User: The target is a nucleotidyltransferase domain-containing protein, and the binder is an 86-residue minibinder.

Target sequence: MKKEITSKETTVENLKKKLSSRNEIIFSYIHGSFLDNYPFHDIDIAVYVDQEKIISQKAFDYSFQLSLDLSKETGFEIDIQIMNYAPLGFRHSVLKNGILLFSKNEKLRLDLIENISLEYIDFYELSLQYIHDVVS

Starting binder: MTRAEKAEAQIESLFRQAVATIRRLNRDIAEAVRRYGPDSPEAKEYRRQVPVAERMYLKYLAQWYDHLGLPFPADPGLERLRRAVQ

Co-folded model of the target and the binder:
Amino acid sequence: MKKEITSKETTVENLKKKLSSRNEIIFSYIHGSFLDNYPFHDIDIAVYVDQEKIISQKAFDYSFQLSLDLSKETGFEIDIQIMNYAPLGFRHSVLKNGILLFSKNEKLRLDLIENISLEYIDFYELSLQYIHDVVS
Amino acid sequence: MTRAEKAEAQIESLFRQAVATIRRLNRDIAEAVRRYGPDSPEAKEYRRQVPVAERMYLKYLAQWYDHLGLPFPADPGLERLRRAVQ
């Protein structure tokens, strides 16, 4: 227990340093089973990137290579997911339930949280309108 | 194109990229074994990369089913893969 907690905190600090040093990463969250204080098998990390530097067509290769590099460097299984291109439900869950690791642009991050909430409301309204039109 | 349709296209693209990467790794393993031997550093490195790509595939698949509001498939092949990459 105590040894695992210490290793967990040290690993988190190392990840924070490695990820924040990258110019393409604007902010990052830890999410998933790590948040449950379970003995973890892997560490799930969501990153929000500069889309001009990491375009959609390169997103898998980028996250795959970053996962490989960080896993090798830390000795833990690190799984990187890019928030920019993920479904709305995933992005909402990470921003609502995840733990902020670092941010280089708090204005952007807070604006995104607001916009995702508004997008979720708009999606709900459109879903209700669609059902209403179908019944009519 | 709606926001929902655009998001679906993006996650579908991630699925295709994951499958393509897994197929490439399998080819790379076969080639490394032929050129350098089954216990070569080259073959071992490609083998190390396979479970990473498979976990990412499974996570994107789970996100897709969650997006659709459907339970993750109770497929024996997927369950075997899930166990293999843990």
């Amino acid at each position: 227990m105590k040894k695992e907690i210490t290793s967990k905190e040290t690993t988190v600090e190392n990840l924070k340093k490695k990820l924040s040093s990258r110019n393409e990463i604007i902010f990052s969250y830890i999410h998933g089973s790590f948040l449950d204080n379970y003995p973890f098998h892997d560490i799930d990390i969501a990153v929000y990137v500069d889309q001009e530097k990491i375009i959609s067509q390169k997103a898998f290769d980028y996250s795959f290579q970053l996962s490989l590099d960080l896993s090798k460097e830390t000795g833990f299984e690190i799984d990187i997911q890019i928030m920019n291109y993920a479904p709305l439900g995933f992005r909402h869950s990470v921003l609502k339930n995840g733990i902020l690791l670092f941010s280089k642009n708090e204005k952007l991050r807070l604006d995104l949280i607001e916009n995702i909430s508004l997008e979720y409301i708009d999606f709900y309204e459109l879903s209700l309108q669609y059902i209403h039109d179908v019944v009519s | 194109m709606t926001r929902a349709e655009k998001a679906e296209a993006q996650i579908e693209s991630l699925f295709r990229q994951a499958v393509a990467t897994i197929r490439r790794l399998n080819r790379d393993i076969a080639e490394a074994v032929r050129r350098y031997g089954p216990d070569s550093p080259e073959a071992k490195e490609y083998r190390r990369q396979v479970p990473v790509a498979e976990r990412m595939y499974l996570k994107y698949l789970a996100q897709w089913y969650d997006h659709l509001g459907l339970p993750f498939p109770a497929d024996p092949g997927l369950e075997r893969l899930r166990r293999a990459v843990q």

What is the site like?

Expert: Two binder helices lie across a hydrophobic patch formed by the target's Phe60, Phe64 and Leu68. The target also offers nonpolar surface at Pro87 and Phe90, and an acidic cluster of Asp42, Asp44, Glu77 and Asp79. All structures and binding changes here come from a model's prediction of each variant's interface, not from measurement.

User: The first candidate is Lys59Leu. The binder's lysine forms salt bridges with target Asp42, Asp44 and Asp79. What happens?

Expert: The edit is predicted to be tolerated, with no real change, so the starting binder remains the working design. Leucine gives up the bridges and rests against target Gln81. Those charge pairs may barely repay the cost of shedding water.

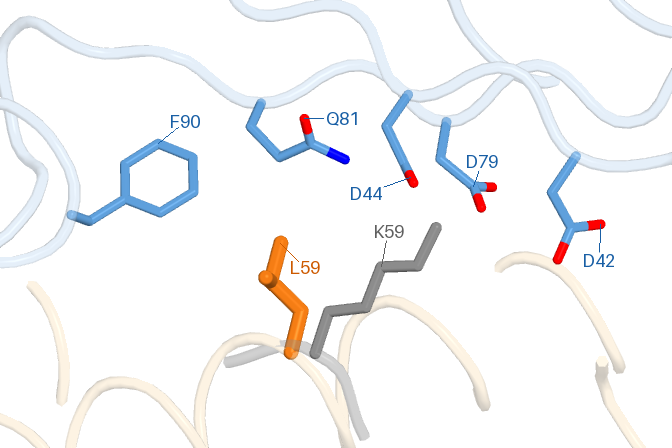
Lys59Leu is shown with the old side chain in gray, the new in orange, and target Asp42, Asp44, Asp79, Gln81 and Phe90 in blue. Throughout, dashed lines are the polar contacts of just the one model drawn; only those that persist from model to model count as bonds in the text.

User: What about Ile11Glu with Arg48Lys? Ile11 touches target Pro87, while Arg48 only grazes target Leu68 and Lys72.

Expert: This pair is predicted to be tolerated, without gain, and is not kept. The binder shifts, with Glu11 still against Pro87 and Lys48 lacking a steady partner. Neither original side chain seems essential.

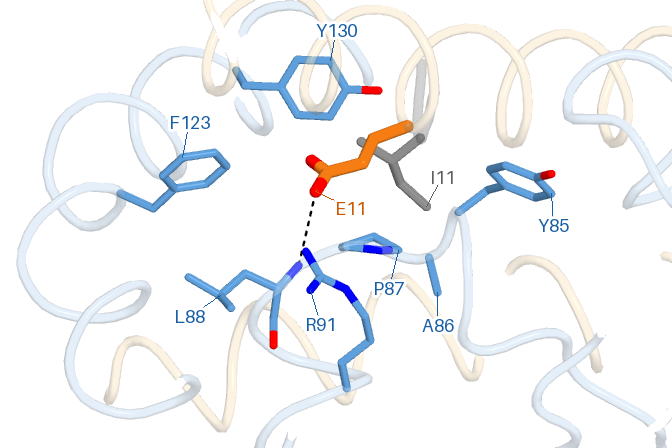
Ile11Glu appears near target Tyr85, Pro87 and Leu88, with the old binder overlaid on the new pose.

User: And Gln17Met with Arg48Ile? Gln17 lies against target Phe60 and hydrogen-bonds to its backbone, and Arg48 skims the edge of the site.

Expert: Together they are predicted to be severely damaging and are dropped. The model cannot place the binder reliably, so there are no contacts to explain the loss or single out either edit.

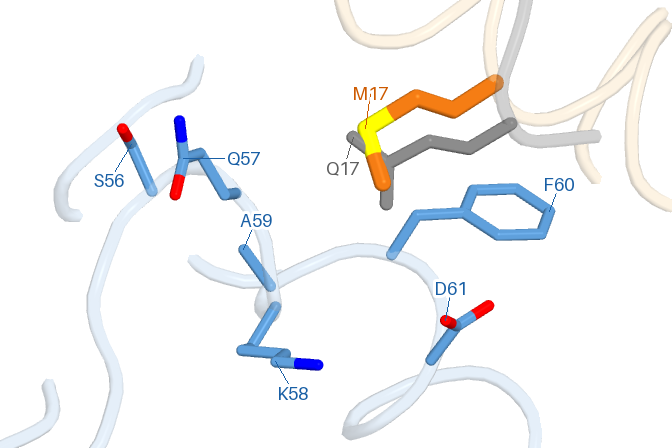
Gln17Met is shown beside the target stretch from Ser56 to Asp61.

User: The next candidate combines Gln49Trp and Val52Trp. Both original residues touch target Leu68, and Val52 also meets target Phe64.

Expert: It is predicted to be damaging and is set aside. The binder sits differently, and neither tryptophan keeps a steady hold on the target. Two large rings may be too much for this space.

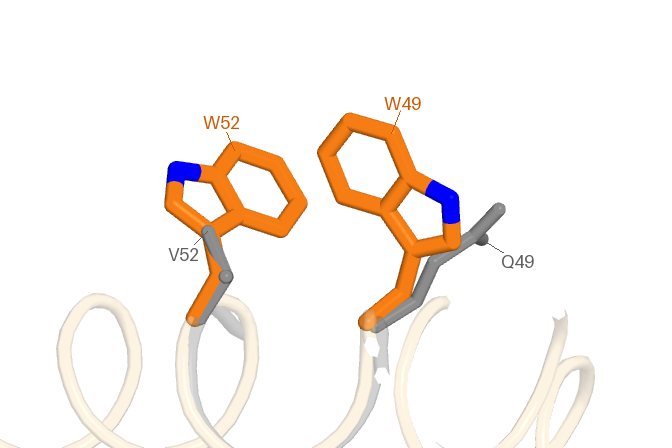
Gln49Trp and Val52Trp are shown with the old binder overlaid on the new pose and no target residue close enough to draw.

User: How does Gln17Val fare, replacing the glutamine that bonds to the backbone of target Phe60?

Expert: Valine is predicted to be tolerated, leaving matters level, so Gln17 stays. It loses the hydrogen bond but still touches Phe60. Elsewhere, binder Tyr60 bonds to target Ser63, and binder Trp64 takes over from Ile11 against target Pro87, which may compensate.

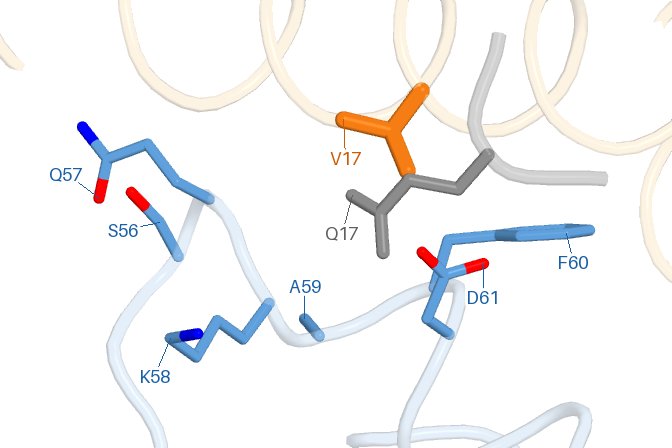
Gln17Val appears beside target Ser56, Ala59, Phe60 and Asp61.

User: What of Gln17Ile with Lys59His? The glutamine contacts target Phe60, and the lysine pairs with the target's aspartates.

Expert: This combination is predicted to be highly damaging and is discarded. No dependable pose emerges, leaving the cause unclear. Each position accepts another substitution alone, but that evidently does not guarantee these replacements together.

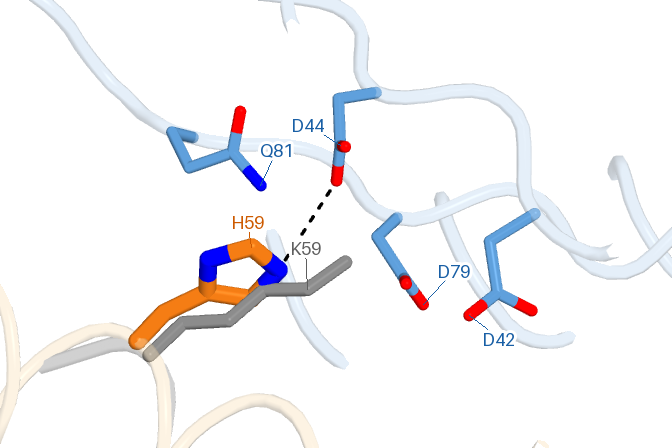
Lys59His is shown with target Asp42, Asp44, Asp79 and Gln81.

User: Next come Thr21His and Tyr60Ile. Binder Thr21 sits against target Phe60 and Phe64, and binder Tyr60 also touches target Phe60.

Expert: The pair is predicted to be damaging, so the working design stands. Those contacts persist, and His21 adds a hydrogen bond to target Asp61. The contacts therefore do not explain the decline.

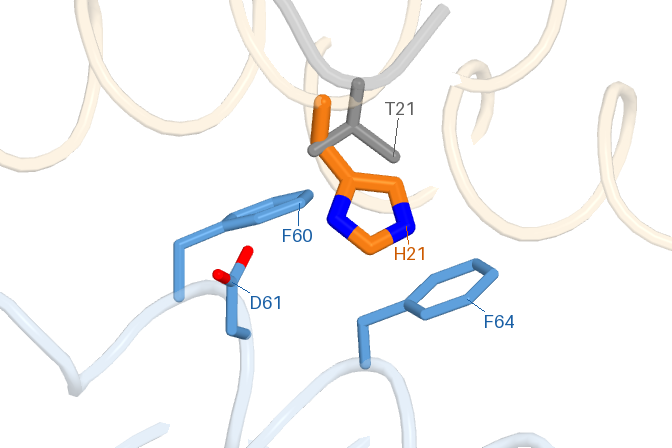
Thr21His appears with target Phe60, Asp61 and Phe64.

User: What about Phe72Arg? This binder residue lies in a loop and has no steady contact with the target.

Expert: It is predicted to be strongly advantageous, and this candidate becomes the working design. Arg72 has no steady target partner either, but binder Arg55 gains a salt bridge to target Asp42, and binder Gln63 a hydrogen bond to target Gln81. The effect is presumably indirect, perhaps through subtle repositioning of the helices or added positive charge favoring an acidic site.

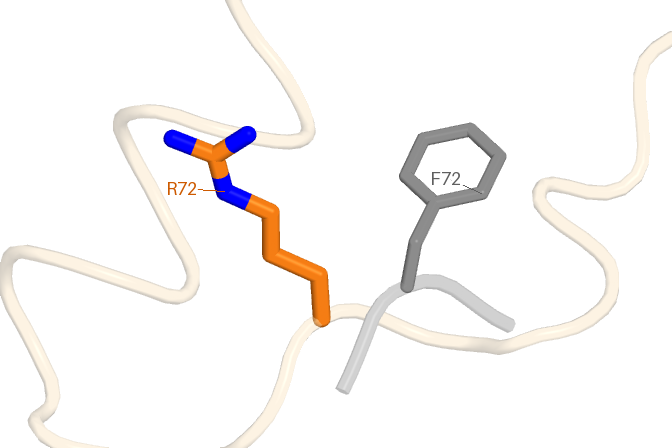
Phe72Arg is shown with no target residue near enough to draw.

User: On that background, what do Glu8Asp and Arg55Ser do? Glu8 has no regular target partner, while Arg55 bridges to target Asp42, Glu77 and Asp79.

Expert: They are predicted to be severely damaging and are not kept. Asp8 remains out of contact, and Ser55 hydrogen-bonds to Glu77 and Asp79 but cannot form salt bridges. Losing arginine's charge and reach is the likeliest cause, though the edits are not tested separately.

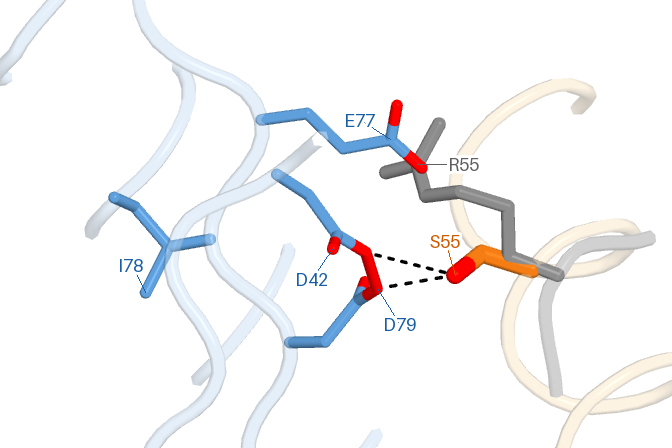
Arg55Ser appears with target Asp42, Glu77, Ile78 and Asp79.

User: And Gln49Arg with Met56Arg? Gln49 touches target Leu68, and Met56 nestles among target Phe60, Ser63 and Phe64.

Expert: This candidate is predicted to be very damaging and is dropped. Arg49 still meets Leu68. Arg56 bridges to target Asp79 and hydrogen-bonds to target Ser63 and the backbones of Phe60 and Ile80, while binder Thr21 loses touch with Phe60. Despite the new bonds, placing a charge in methionine's largely hydrophobic niche probably costs more than it returns.

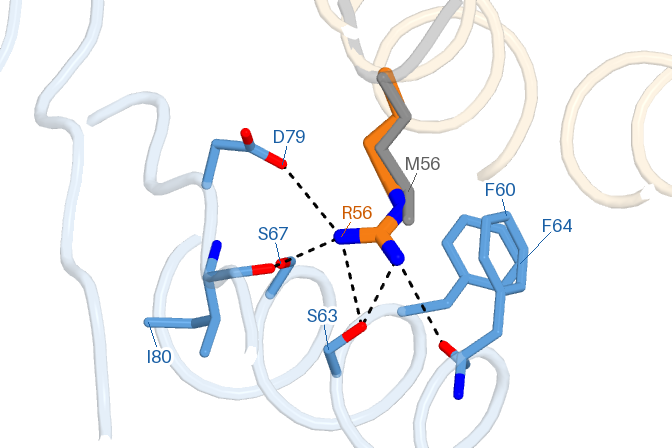
Met56Arg is shown among target Phe60, Ser63, Phe64, Asp79 and Ile80.

User: Consider Ala7Met with Gln63Ile. Ala7 just brushes target Pro87, while Gln63 bonds to target Gln81 and leans on target Phe90.

Expert: These edits are predicted to be strongly damaging, and neither carries forward. Both new side chains reach Pro87, and Ile63 retains Phe90, but the Gln81 bond disappears. So do the bridges from binder Arg55 to target Asp42 and binder Lys59 to target Asp79. Extra nonpolar contact apparently cannot replace this polar network.

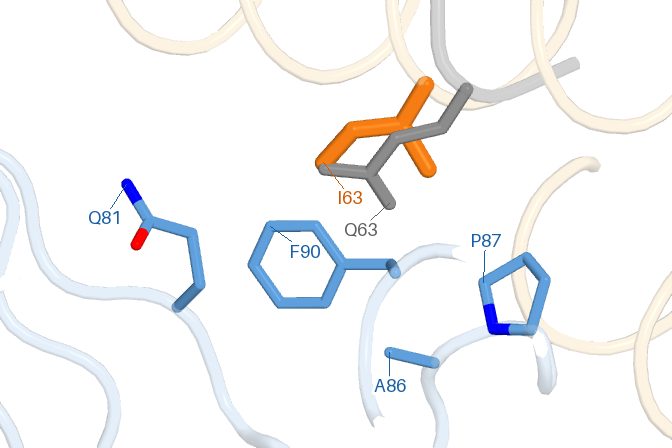
Gln63Ile appears with target Gln81, Ala86, Pro87 and Phe90.

User: What about Lys59Arg? In the working design, the lysine pairs with target Asp44 and Asp79.

Expert: Arginine is predicted to be tolerated, making little difference, so lysine stays. It trades the salt bridges for hydrogen bonds to target Gln81 and the backbone of target Ile80. As with leucine, this suggests that these particular bridges are dispensable.

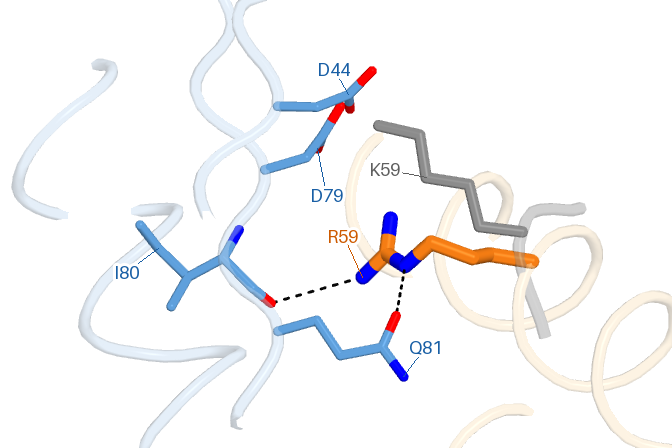
Lys59Arg is shown with target Asp44, Asp79, Ile80 and Gln81.

User: How about Leu14Lys, where the binder's leucine rests against target Phe60?

Expert: That edit is predicted to be highly damaging and is rejected. Lysine still touches Phe60 and adds a hydrogen bond to the backbone of target Tyr85. A branched, nonpolar side chain likely covers the ring better, without the cost of partly burying a charge.

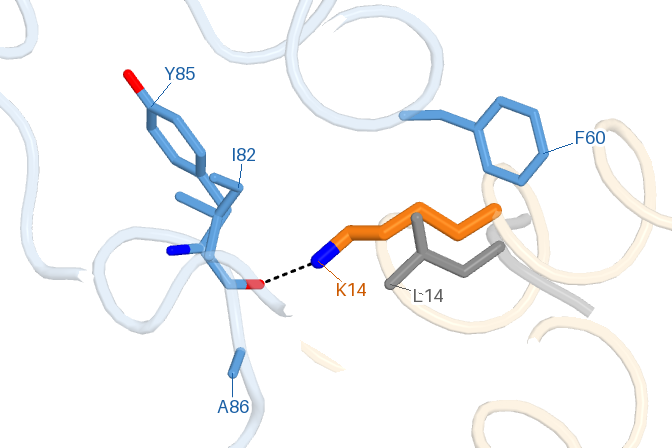
Leu14Lys appears with target Phe60, Ile82, Tyr85 and Ala86.

User: The next candidate has Val52Leu and Tyr60Gln. Val52 contacts target Phe64 and Leu68, and binder Tyr60 contacts target Phe60.

Expert: The pair is predicted to be advantageous, and both edits join the working design. The binder shifts, with Leu52 against Phe64. Gln60 keeps the Phe60 contact, meets target Gln81 and hydrogen-bonds to the backbone of target Ile80. Binder Gln10 also gains bonds to the target backbone at Tyr85 and Ala86. These may outweigh losses such as binder Arg55's bridge to target Asp42, although neither edit can take sole credit.

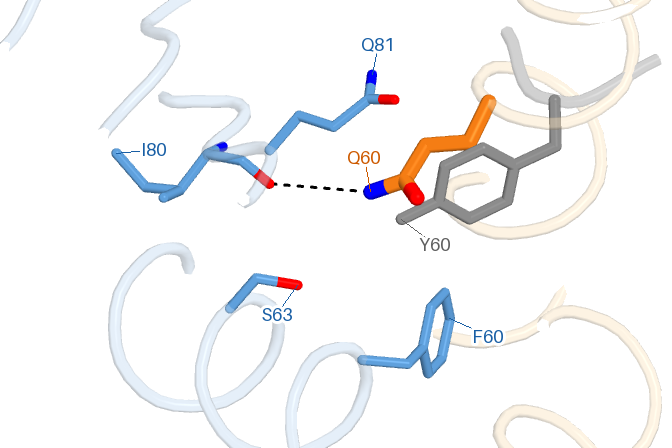
Tyr60Gln is shown with target Phe60, Ser63, Ile80 and Gln81.

User: What do Phe15His and Val19Ala do? Both sit in the binder's first helix, without steady target contacts.

Expert: They are predicted to be tolerated, with no net benefit, and are left out. Neither new residue engages the target. Binder Gln10 loses its backbone bonds while binder Gln63 and His67 reach target Pro87, possibly an even exchange.

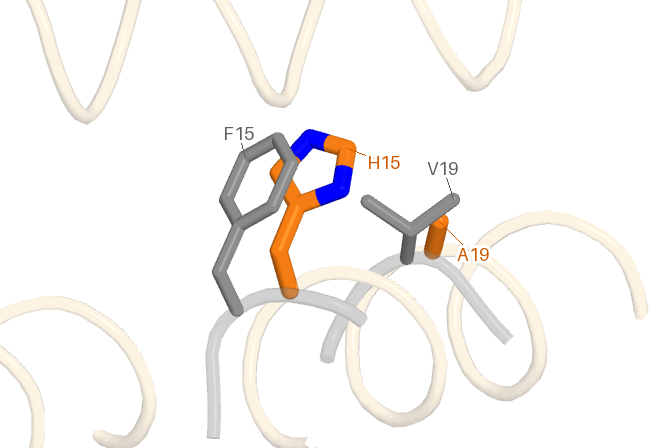
Phe15His and Val19Ala appear with no target residue close enough to draw.

User: And Ala18Ile with Thr21Asn? Ala18 touches target Phe60, while Thr21 now meets target Phe60 and Phe64 and bonds to target Asp61.

Expert: This pairing is predicted to be severely damaging and is discarded. Ile18 still touches Phe60, but Asn21 retains only contact with Asp61, without the bond. Binder Gln10 and Gln17 lose bonds to the target backbone, though binder Tyr57 gains one. Crowding at position 18, poorer coverage of the rings at 21, or both could be responsible.

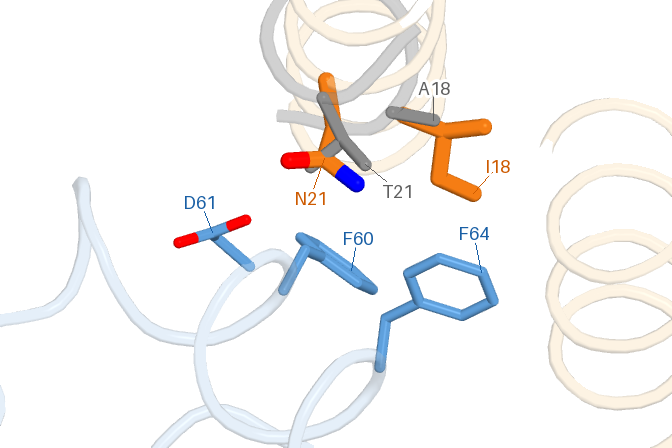
Ala18Ile and Thr21Asn are shown with target Phe60, Asp61 and Phe64.

User: What about Arg3Tyr with His67Val? Arg3 lies against target Phe123, and His67 against target Gly89 and Phe90.

Expert: The candidate is predicted to be tolerated but no better, so the working design is unchanged. Tyr3 touches target Leu88 and Phe123, and Val67 meets target Pro87, while binder Gln10 loses its backbone bonds. These outlying positions seem able to use alternative nonpolar contacts.

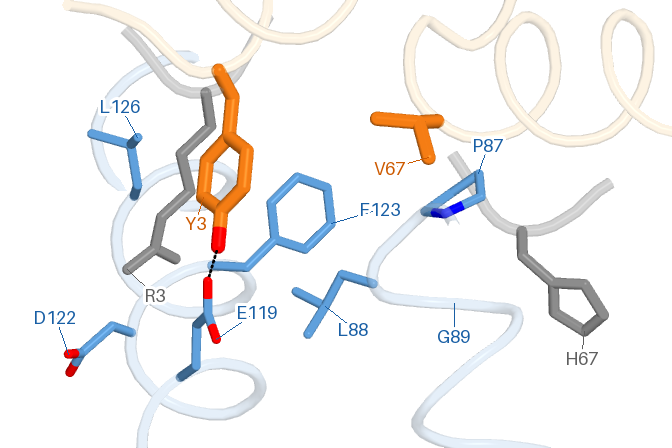
Arg3Tyr and His67Val appear with target Pro87, Leu88, Gly89 and Phe123.

User: Which design is best overall?

Expert: The one carrying Val52Leu, Tyr60Gln and Phe72Arg. It is predicted to bind far better than the starting binder, with a confidently modelled interface.

Final binder: MTRAEKAEAQIESLFRQAVATIRRLNRDIAEAVRRYGPDSPEAKEYRRQVPLAERMYLKQLAQWYDHLGLPRPADPGLERLRRAVQ

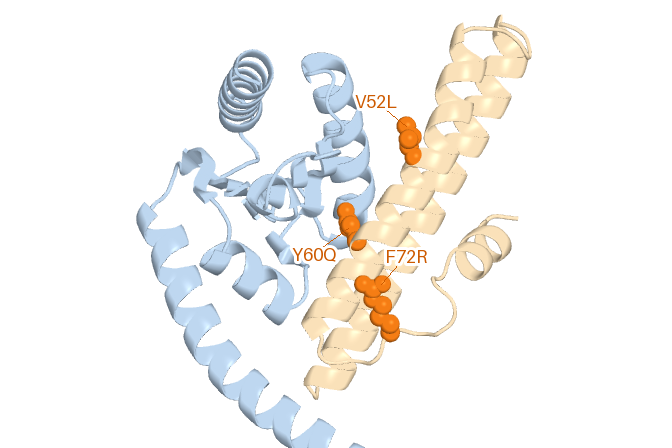
The final complex shows the target in pale blue and the binder in pale orange, with orange spheres for Val52Leu, Tyr60Gln and Phe72Arg.

User: So what does this target want from a binder?

Expert: The predictions favor snug, uncharged coverage of target Phe60 and Phe64, supplied by binder Leu14, Ala18, Thr21, Leu52 and Met56. Beside that patch they favor polar partners: a long, positive side chain at binder position 55 for the acidic cluster, and glutamines at 60 and 63 for the target's Ile80 backbone and Gln81. Much of this rests on paired edits, whereas the benefit of arginine at binder loop position 72 appears on its own, without steady target contact.

Binder positions 3, 11, 17, 48, 59 and 67 accept some substitutions, though certain pairs involving 17, 48 and 59 fare badly. The predictions argue against charge at 14 and probably 56, paired tryptophans at 49 and 52, and candidates that shorten Arg55 or make Gln63 nonpolar. An added hydrogen bond does not appear to rescue a side chain that is poorly suited to its surroundings.